Client: The target is a DUF2059 domain-containing protein from Betaproteobacteria: MPFIRSLLAALALCLTLGHSAWAQELDDAKRADIEQLLELTQTMSNARANMNTVLQQLVLQLRQKQPKLTEEHLRIVAEAHEAVFDENIGVFKALMVHLYHKHFSADDIRQLLVFYASDTGRKLTLVTPALNRESFEIGVQFGRLLGPKVEQRVKERLASKGVTL

The starting minibinder is: SPPTPAEAEEREYIHLIATMLEILFDMLMFYYRLGVEPKAEAREDLDIMESQLLIIRKRAPDSEKGERLLARVREGQKEV

The two are predicted to dock like this:
């Protein structure tokens, strides 16, 4: 599962952040502000959505590799993953709080709270998934439009060097 | 004497990383035993986990979770 490798890489990066990076202690007010920011930006709901995607991939792999499993067995696997996620999402939240604390001052966090609580900030949070998907689709279509032009330019330049594709 | 606020923050941060590694280890071994994680990739991930736990040992030598998890990772390396 490639998500495990990606998470290990992220944790390795977190381990490069030594105690010397903690110039300011995390007080209760800043912690509460960061936790509210995580809710306003849908960080916690996005983490659940990502886990659901991973779970869908697991179920697909189990159907292929363990054909003896019934749909009831696959439901039990899914429910177990959801229960473990629910029991441990607090660890993810705590790590995110520490990462925000490292990179942002208390004043920075308050300014972010003001922005994300505004009408524009809420709209940005709401539309960001669609913006990401539509931007990716634009990139795909742009690549399709450029492909023939790139192919022709490459053929012309290689032909000028005596190479015919 | 009690730890300074910076030392307490470091200990909590390292503890959270070790807890995340434990979750990943449990998931990795589960997927390997179910046949959805290839042997070679599982071994590479276990080797990475061991590396990170050796760093955790240096940064938090009193971490009981870190030491228990390191032992479990090394048992997993023998299984895989």

Consultant: All structures and binding effects here are predictions from modelled interfaces, not measurements.

Client: What does the binder substitution Q52L do?

Consultant: The design is predicted to bind more tightly and becomes the template, the best design so far, on which further steps build. In binder helix 2, leucine gives up glutamine's hydrogen bond to the target's L8 backbone but still rests against target A12 and L15. That greasy patch probably suits a hydrocarbon better than an amide.

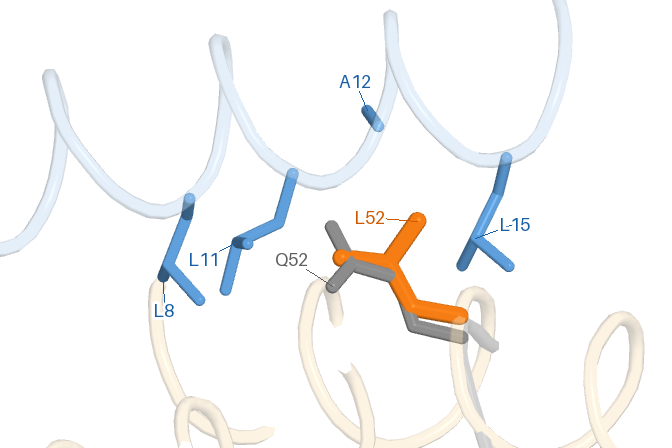
Q52L near target L8, A12 and L15, with the old side chain gray, the new one orange and target residues blue. Throughout, dashed lines are the polar contacts of just the one model drawn; the text follows the consensus of the predictions, so the two can differ.

Client: What about E12D, E37D and E44D together?

Consultant: Predicted binding is about the same, so the template stays. The shorter binder residues D12 and D44 scarcely reach target H98 and R5, and the salt bridge from position 44 disappears. Loop residue D37 keeps its hydrogen bond to the target's M1 backbone and adds contact with that residue, so losses and gains may cancel.

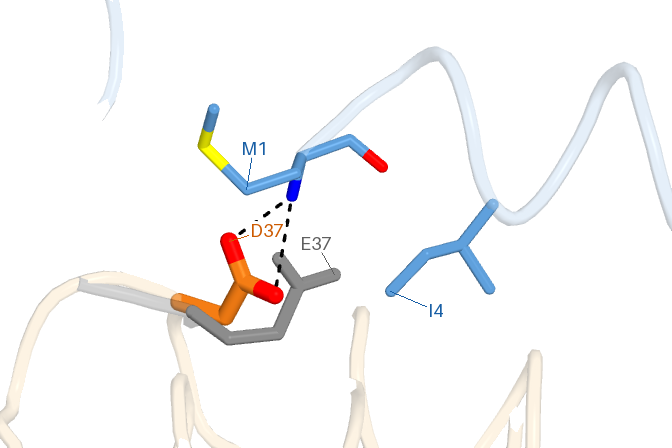
E37D beside target M1 and I4.

Client: And L21Y, L24M and Y31F, in helix 1?

Consultant: This design is predicted to bind far more weakly and is dropped. Binder Y21 adds a hydrogen bond to the target's A12 backbone, and binder M24 extends to target L11. Without a hydroxyl, however, binder F31 loses both its hydrogen bond and its packing with target H81. That loss could matter, though the substitutions cannot be separated.

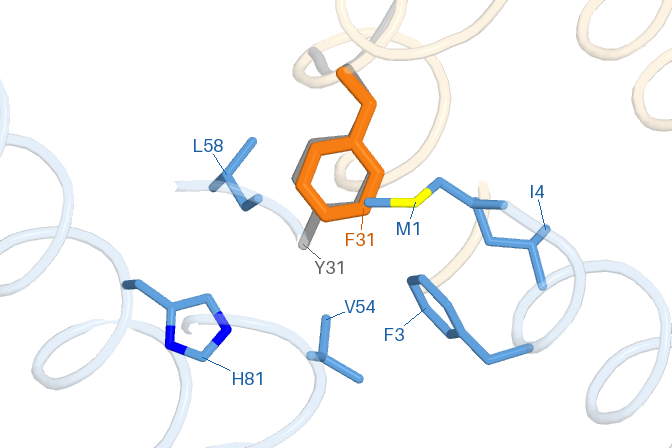
Y31F among target M1, F3, I4, L58 and H81.

Client: How does L16Q fare with E44D?

Consultant: The pair is predicted to bind more weakly, and neither is kept. Binder Q16 stays against target A94 and L95 but leaves H98, while binder D44 again loses the bridge to target R5. The binder's E9 and E10 also lose their hold on target W22, so the cause may extend beyond the substituted sites.

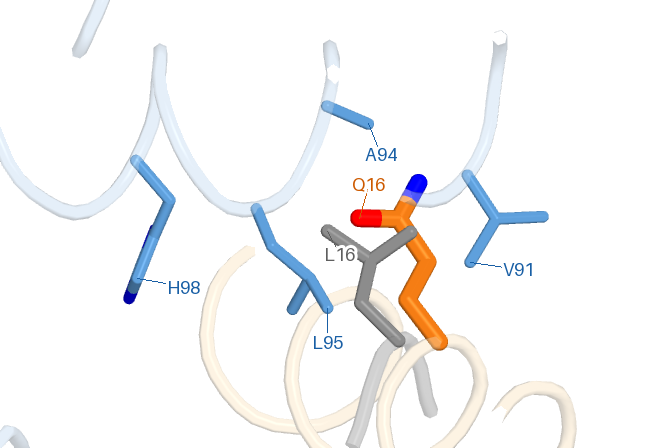
L16Q near target V91, A94, L95 and H98.

Client: What happens with I48T and R59F, in helix 2?

Consultant: Weaker binding is predicted, leaving the template unchanged. The smaller binder T48 retains target L8 but loses R5. Binder F59 exchanges arginine's hydrogen bond to the target's L15 backbone for contact with target H19. Either could contribute.

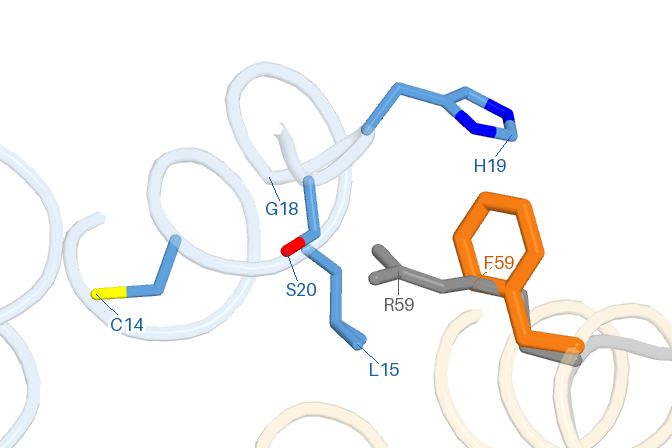
R59F near target L15, G18 and H19.

Client: And E10I alone?

Consultant: It is predicted to bind more weakly and is set aside. In binder helix 1, isoleucine touches target W22 but cannot hydrogen-bond to it as glutamate does. Nearby binder residues also lose contact with target W22, H98 and L99, suggesting that this end of the helix sits less well.

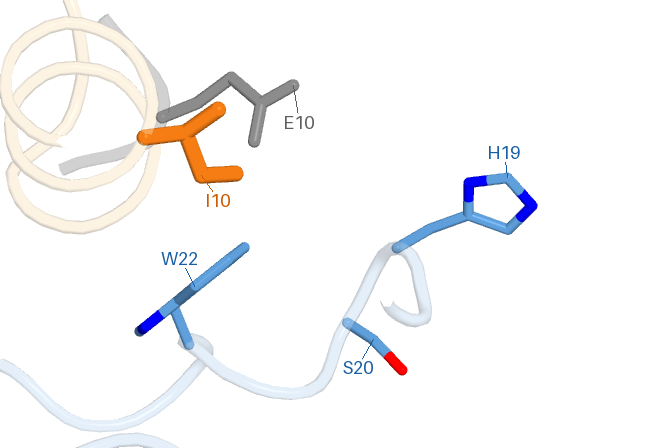
E10I beside target H19, S20 and W22.

Client: What comes of Y13L, L34M and D62G?

Consultant: Together they are predicted to bind more tightly, making a new template. Binder L13 trades tyrosine's contacts with target C14, W22, L95 and L99 for H98, and binder E12 gains a salt bridge to target R31. Binder M34 keeps target L62 and the backbone hydrogen bond to Q66, and now also lies against Q66. The binder's loop position 62 has no lasting target contact either way. Helix 1 may be better seated, but no single substitution can be credited.

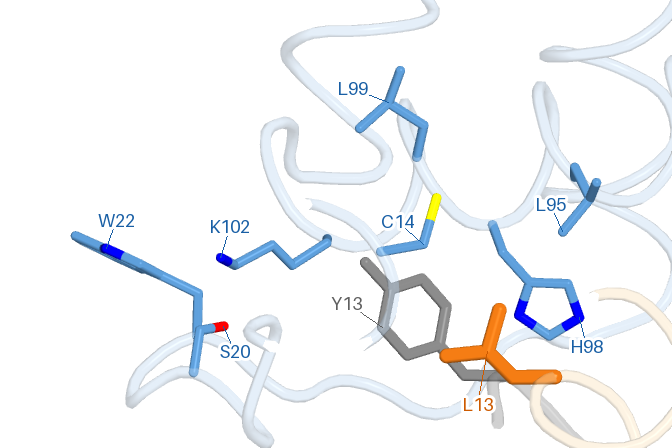
Y13L among target C14, W22, L95, H98 and L99.

Client: How about A6V and L52P?

Consultant: The design is predicted to bind more weakly and goes no further. Binder V6 finds a new contact with target A23, but binder P52 only grazes target A12 and L15. Proline also lacks the backbone NH that a helix uses, making it the likelier cause.

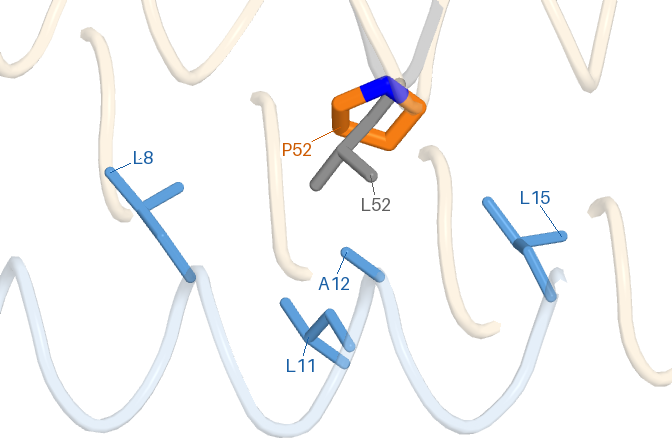
L52P near target L8, A12 and L15.

Client: And E9D, Y31P and R59K?

Consultant: Much weaker binding is predicted, so the template stands. Binder D9 loses hydrogen bonds to target H101 and the L26 backbone. Binder P31 retains only target L58, abandoning M1, F3, I4 and H81, and may distort helix 1. Binder K59 touches target L15 without bonding to its backbone. Removing the tyrosine ring plausibly costs most, though that is not isolated.

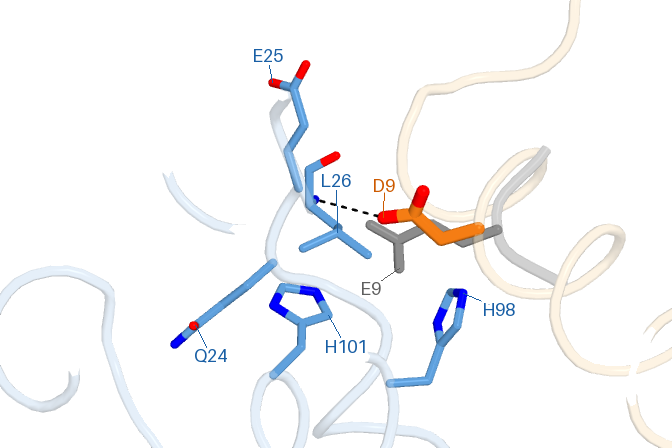
E9D near target Q24, E25, L26, H98 and H101.

Client: What do L16P, D45N and R59Y do?

Consultant: They are predicted to bind more weakly as a set and are discarded. Binder P16, another proline within a helix, loses target V91 and A94. The uncharged binder N45 replaces a salt bridge to target R5 with a hydrogen bond. Binder Y59 lies against target L15 and H19 without arginine's backbone bond. The cost may be shared.

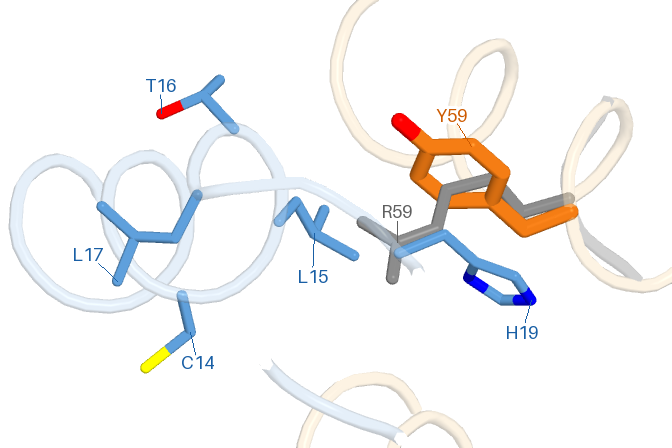
R59Y near target L15, L17 and H19.

Client: What about L16N by itself?

Consultant: Predicted binding hardly changes, and the template keeps leucine. Binder N16 loses target A94 but still meets V91 and L95. This position evidently tolerates a polar residue, so polarity alone is a poor explanation for the earlier result with glutamine.

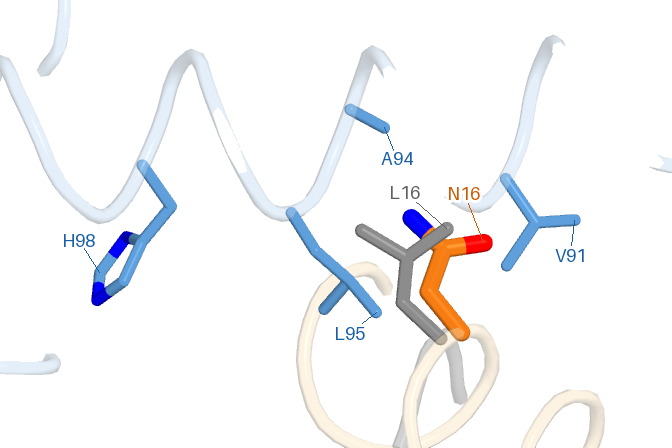
L16N near target V91, A94 and L95.

Client: And L13H, F30W and D45T?

Consultant: This combination is predicted to bind more weakly and is not kept. The larger binder W30 adds target L58 and L62 to V77 and H81. However, binder H13 makes only glancing contact with target H98, binder T45 loses target L8 and the bridge to R5, and binder E12 loses its bridge to target R31. These losses may outweigh the extra packing.

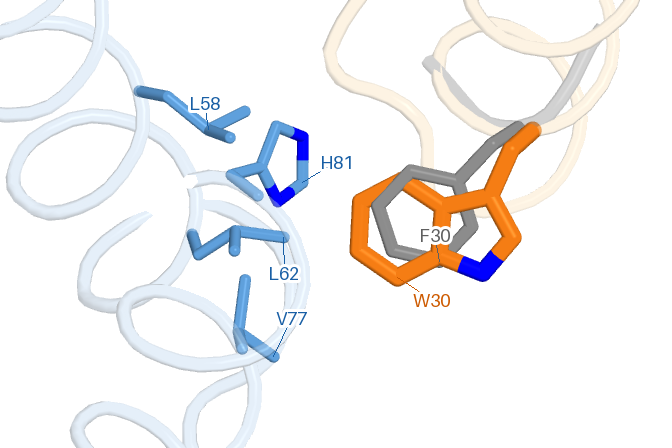
F30W among target L58, L62, V77 and H81.

Client: What follows from I17F, E37K and R59M?

Consultant: The design is predicted to bind far more weakly and is rejected. Binder F17 keeps target L11, C14 and L15 and adds L95. Binder K37 preserves the hydrogen bond to the target's M1 backbone, while binder M59 loses the one to target L15. Crowding or the reversed charge might contribute, but the contacts do not explain so large a drop.

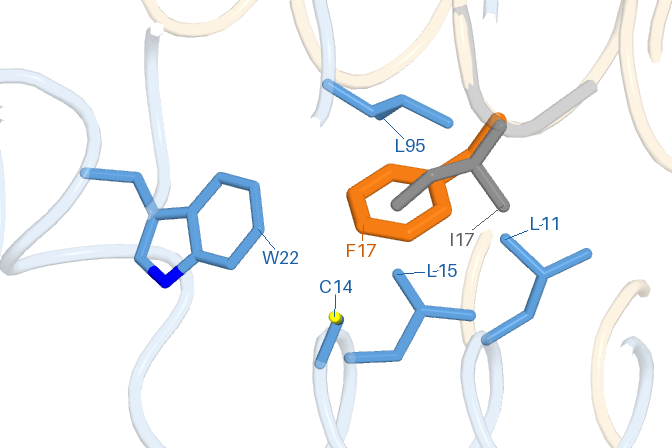
I17F among target L11, C14, L15 and L95.

Client: How do E9L and I23V fare?

Consultant: The pair is predicted to bind more tightly and becomes the template. Binder L9 gives up hydrogen bonds to target L26 and H101 and nestles among target W22, L26 and H98. The smaller binder V23 draws back from target N88, while binder M20 and Y31 gain packing with target V91 and H81, respectively. Leucine against those rings is a plausible reason, although valine may help too.

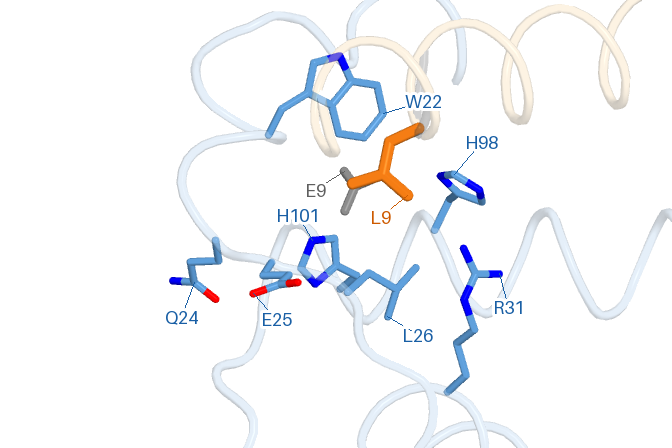
E9L among target W22, L26, H98 and H101.

Client: And L16W, M20A and Y31L?

Consultant: Predicted binding is far weaker, and the template is retained. No reliable bound arrangement emerges, so the new contacts are unknown. In the template, binder L16 meets target V91, A94 and L95, binder M20 meets target L11, V91 and F92, and binder Y31 hydrogen-bonds to target H81. Adding bulk at the first site while trimming the others may spoil the fit.

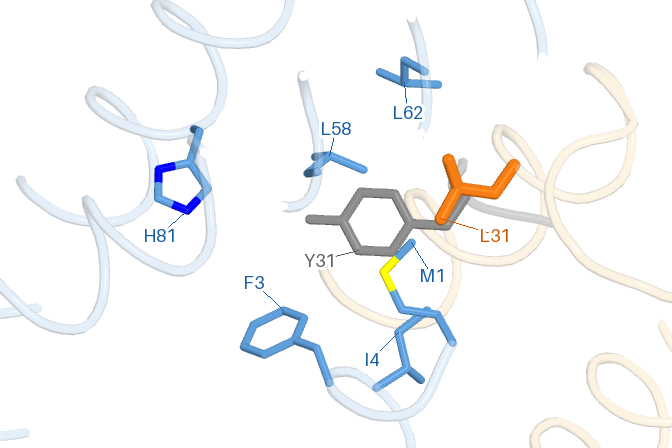
Y31L near target F3, I4, L58 and H81.

Client: What does R59H do alone?

Consultant: It is predicted to bind about as tightly, and arginine stays. Binder H59 loses the hydrogen bonds to the target's L15 and L17 backbone and just brushes target H19. Those bonds seem dispensable, which cautions against blaming their loss for earlier declines.

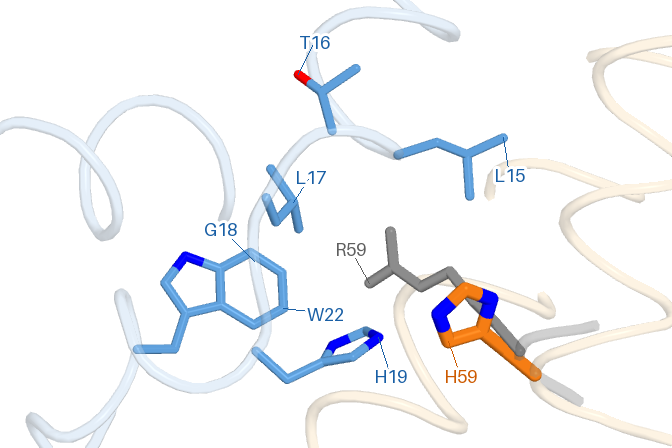
R59H near target L15, L17 and H19.

Client: What about L13I and V36L?

Consultant: This design is predicted to bind more weakly, so neither carries forward. Binder I13 still meets target W22 and H98, and binder loop residue L36 adds target L58 to Q61, L62 and K65. The contacts leave the decline unexplained, though isoleucine is generally less comfortable in a helix than leucine.

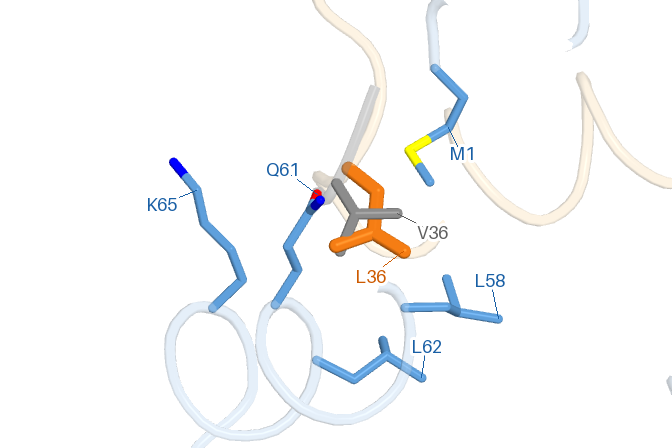
V36L near target L58, Q61, L62 and K65.

Client: And E12A, L28Y and I56L?

Consultant: They are predicted to bind much more weakly and are dropped. The complex is too uncertain to assign contacts. Alanine cannot reproduce binder E12's salt bridge to target R31 or hydrogen bond to H98. Binder Y28 brings extra bulk where leucine meets target I4, and binder L56 reshapes a side chain facing target L15. Any could be responsible.

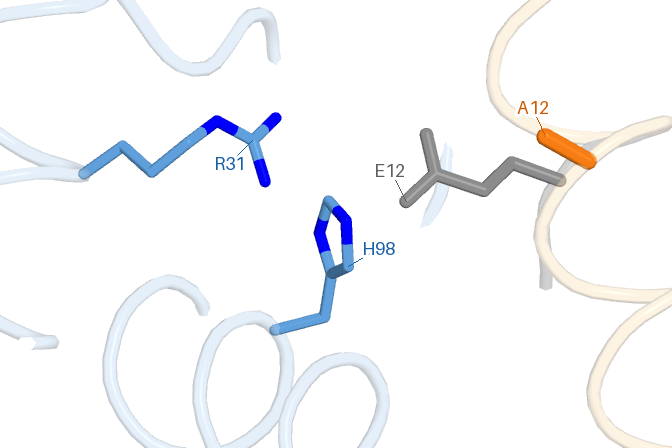
E12A near target R31 and H98.

Client: Which design is best overall?

Consultant: The template carrying E9L, Y13L, I23V, L34M, Q52L and D62G is predicted to bind far more tightly than the start, with a confidently modelled interface. Its sequence is: SPPTPAEALERELIHLIATMLEVLFDMLMFYYRMGVEPKAEAREDLDIMESLLLIIRKRAPGSEKGERLLARVREGQKEV

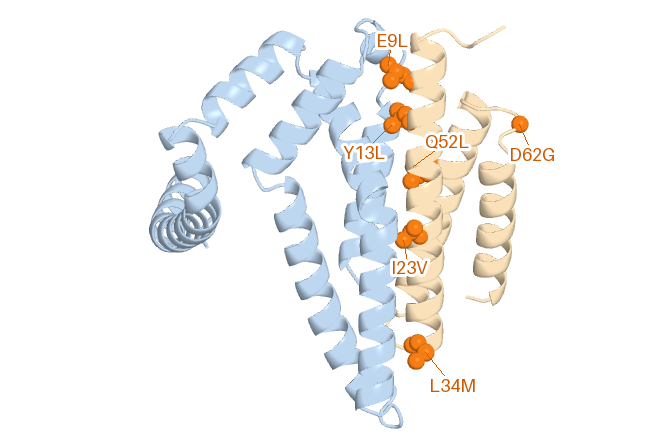
The final complex, with the target pale blue, the binder pale orange and side chains differing from the start as orange spheres.

Client: So what does this target want from a binder?

Consultant: The predictions favor a broad nonpolar face along the target's N-terminal helix. Binder I17, M20, L21, L24, M27 and L28 supply it from helix 1, and I48, M49, L52, I55 and I56 from helix 2. Leucine at 52 has the clearest individual support. At one end, the favored design sets leucines at binder 9 and 13 against target W22 and H98. At the other, it places binder F30 and Y31 against target H81, and binder M34 and V36 against target L62. Every design replacing Y31 is predicted to bind far more weakly, though each carries other substitutions.

The predictions also favor keeping binder E10 near target W22 and, less certainly, acids at binder 12 and 45 facing target R31 and R5. Binder 16 tolerates asparagine, and 59 tolerates histidine. Avoid prolines within the helices, and be wary of larger aromatics at binder 17, 21, 28 and 30, which appear only in combinations predicted to bind more weakly, even where they add contacts.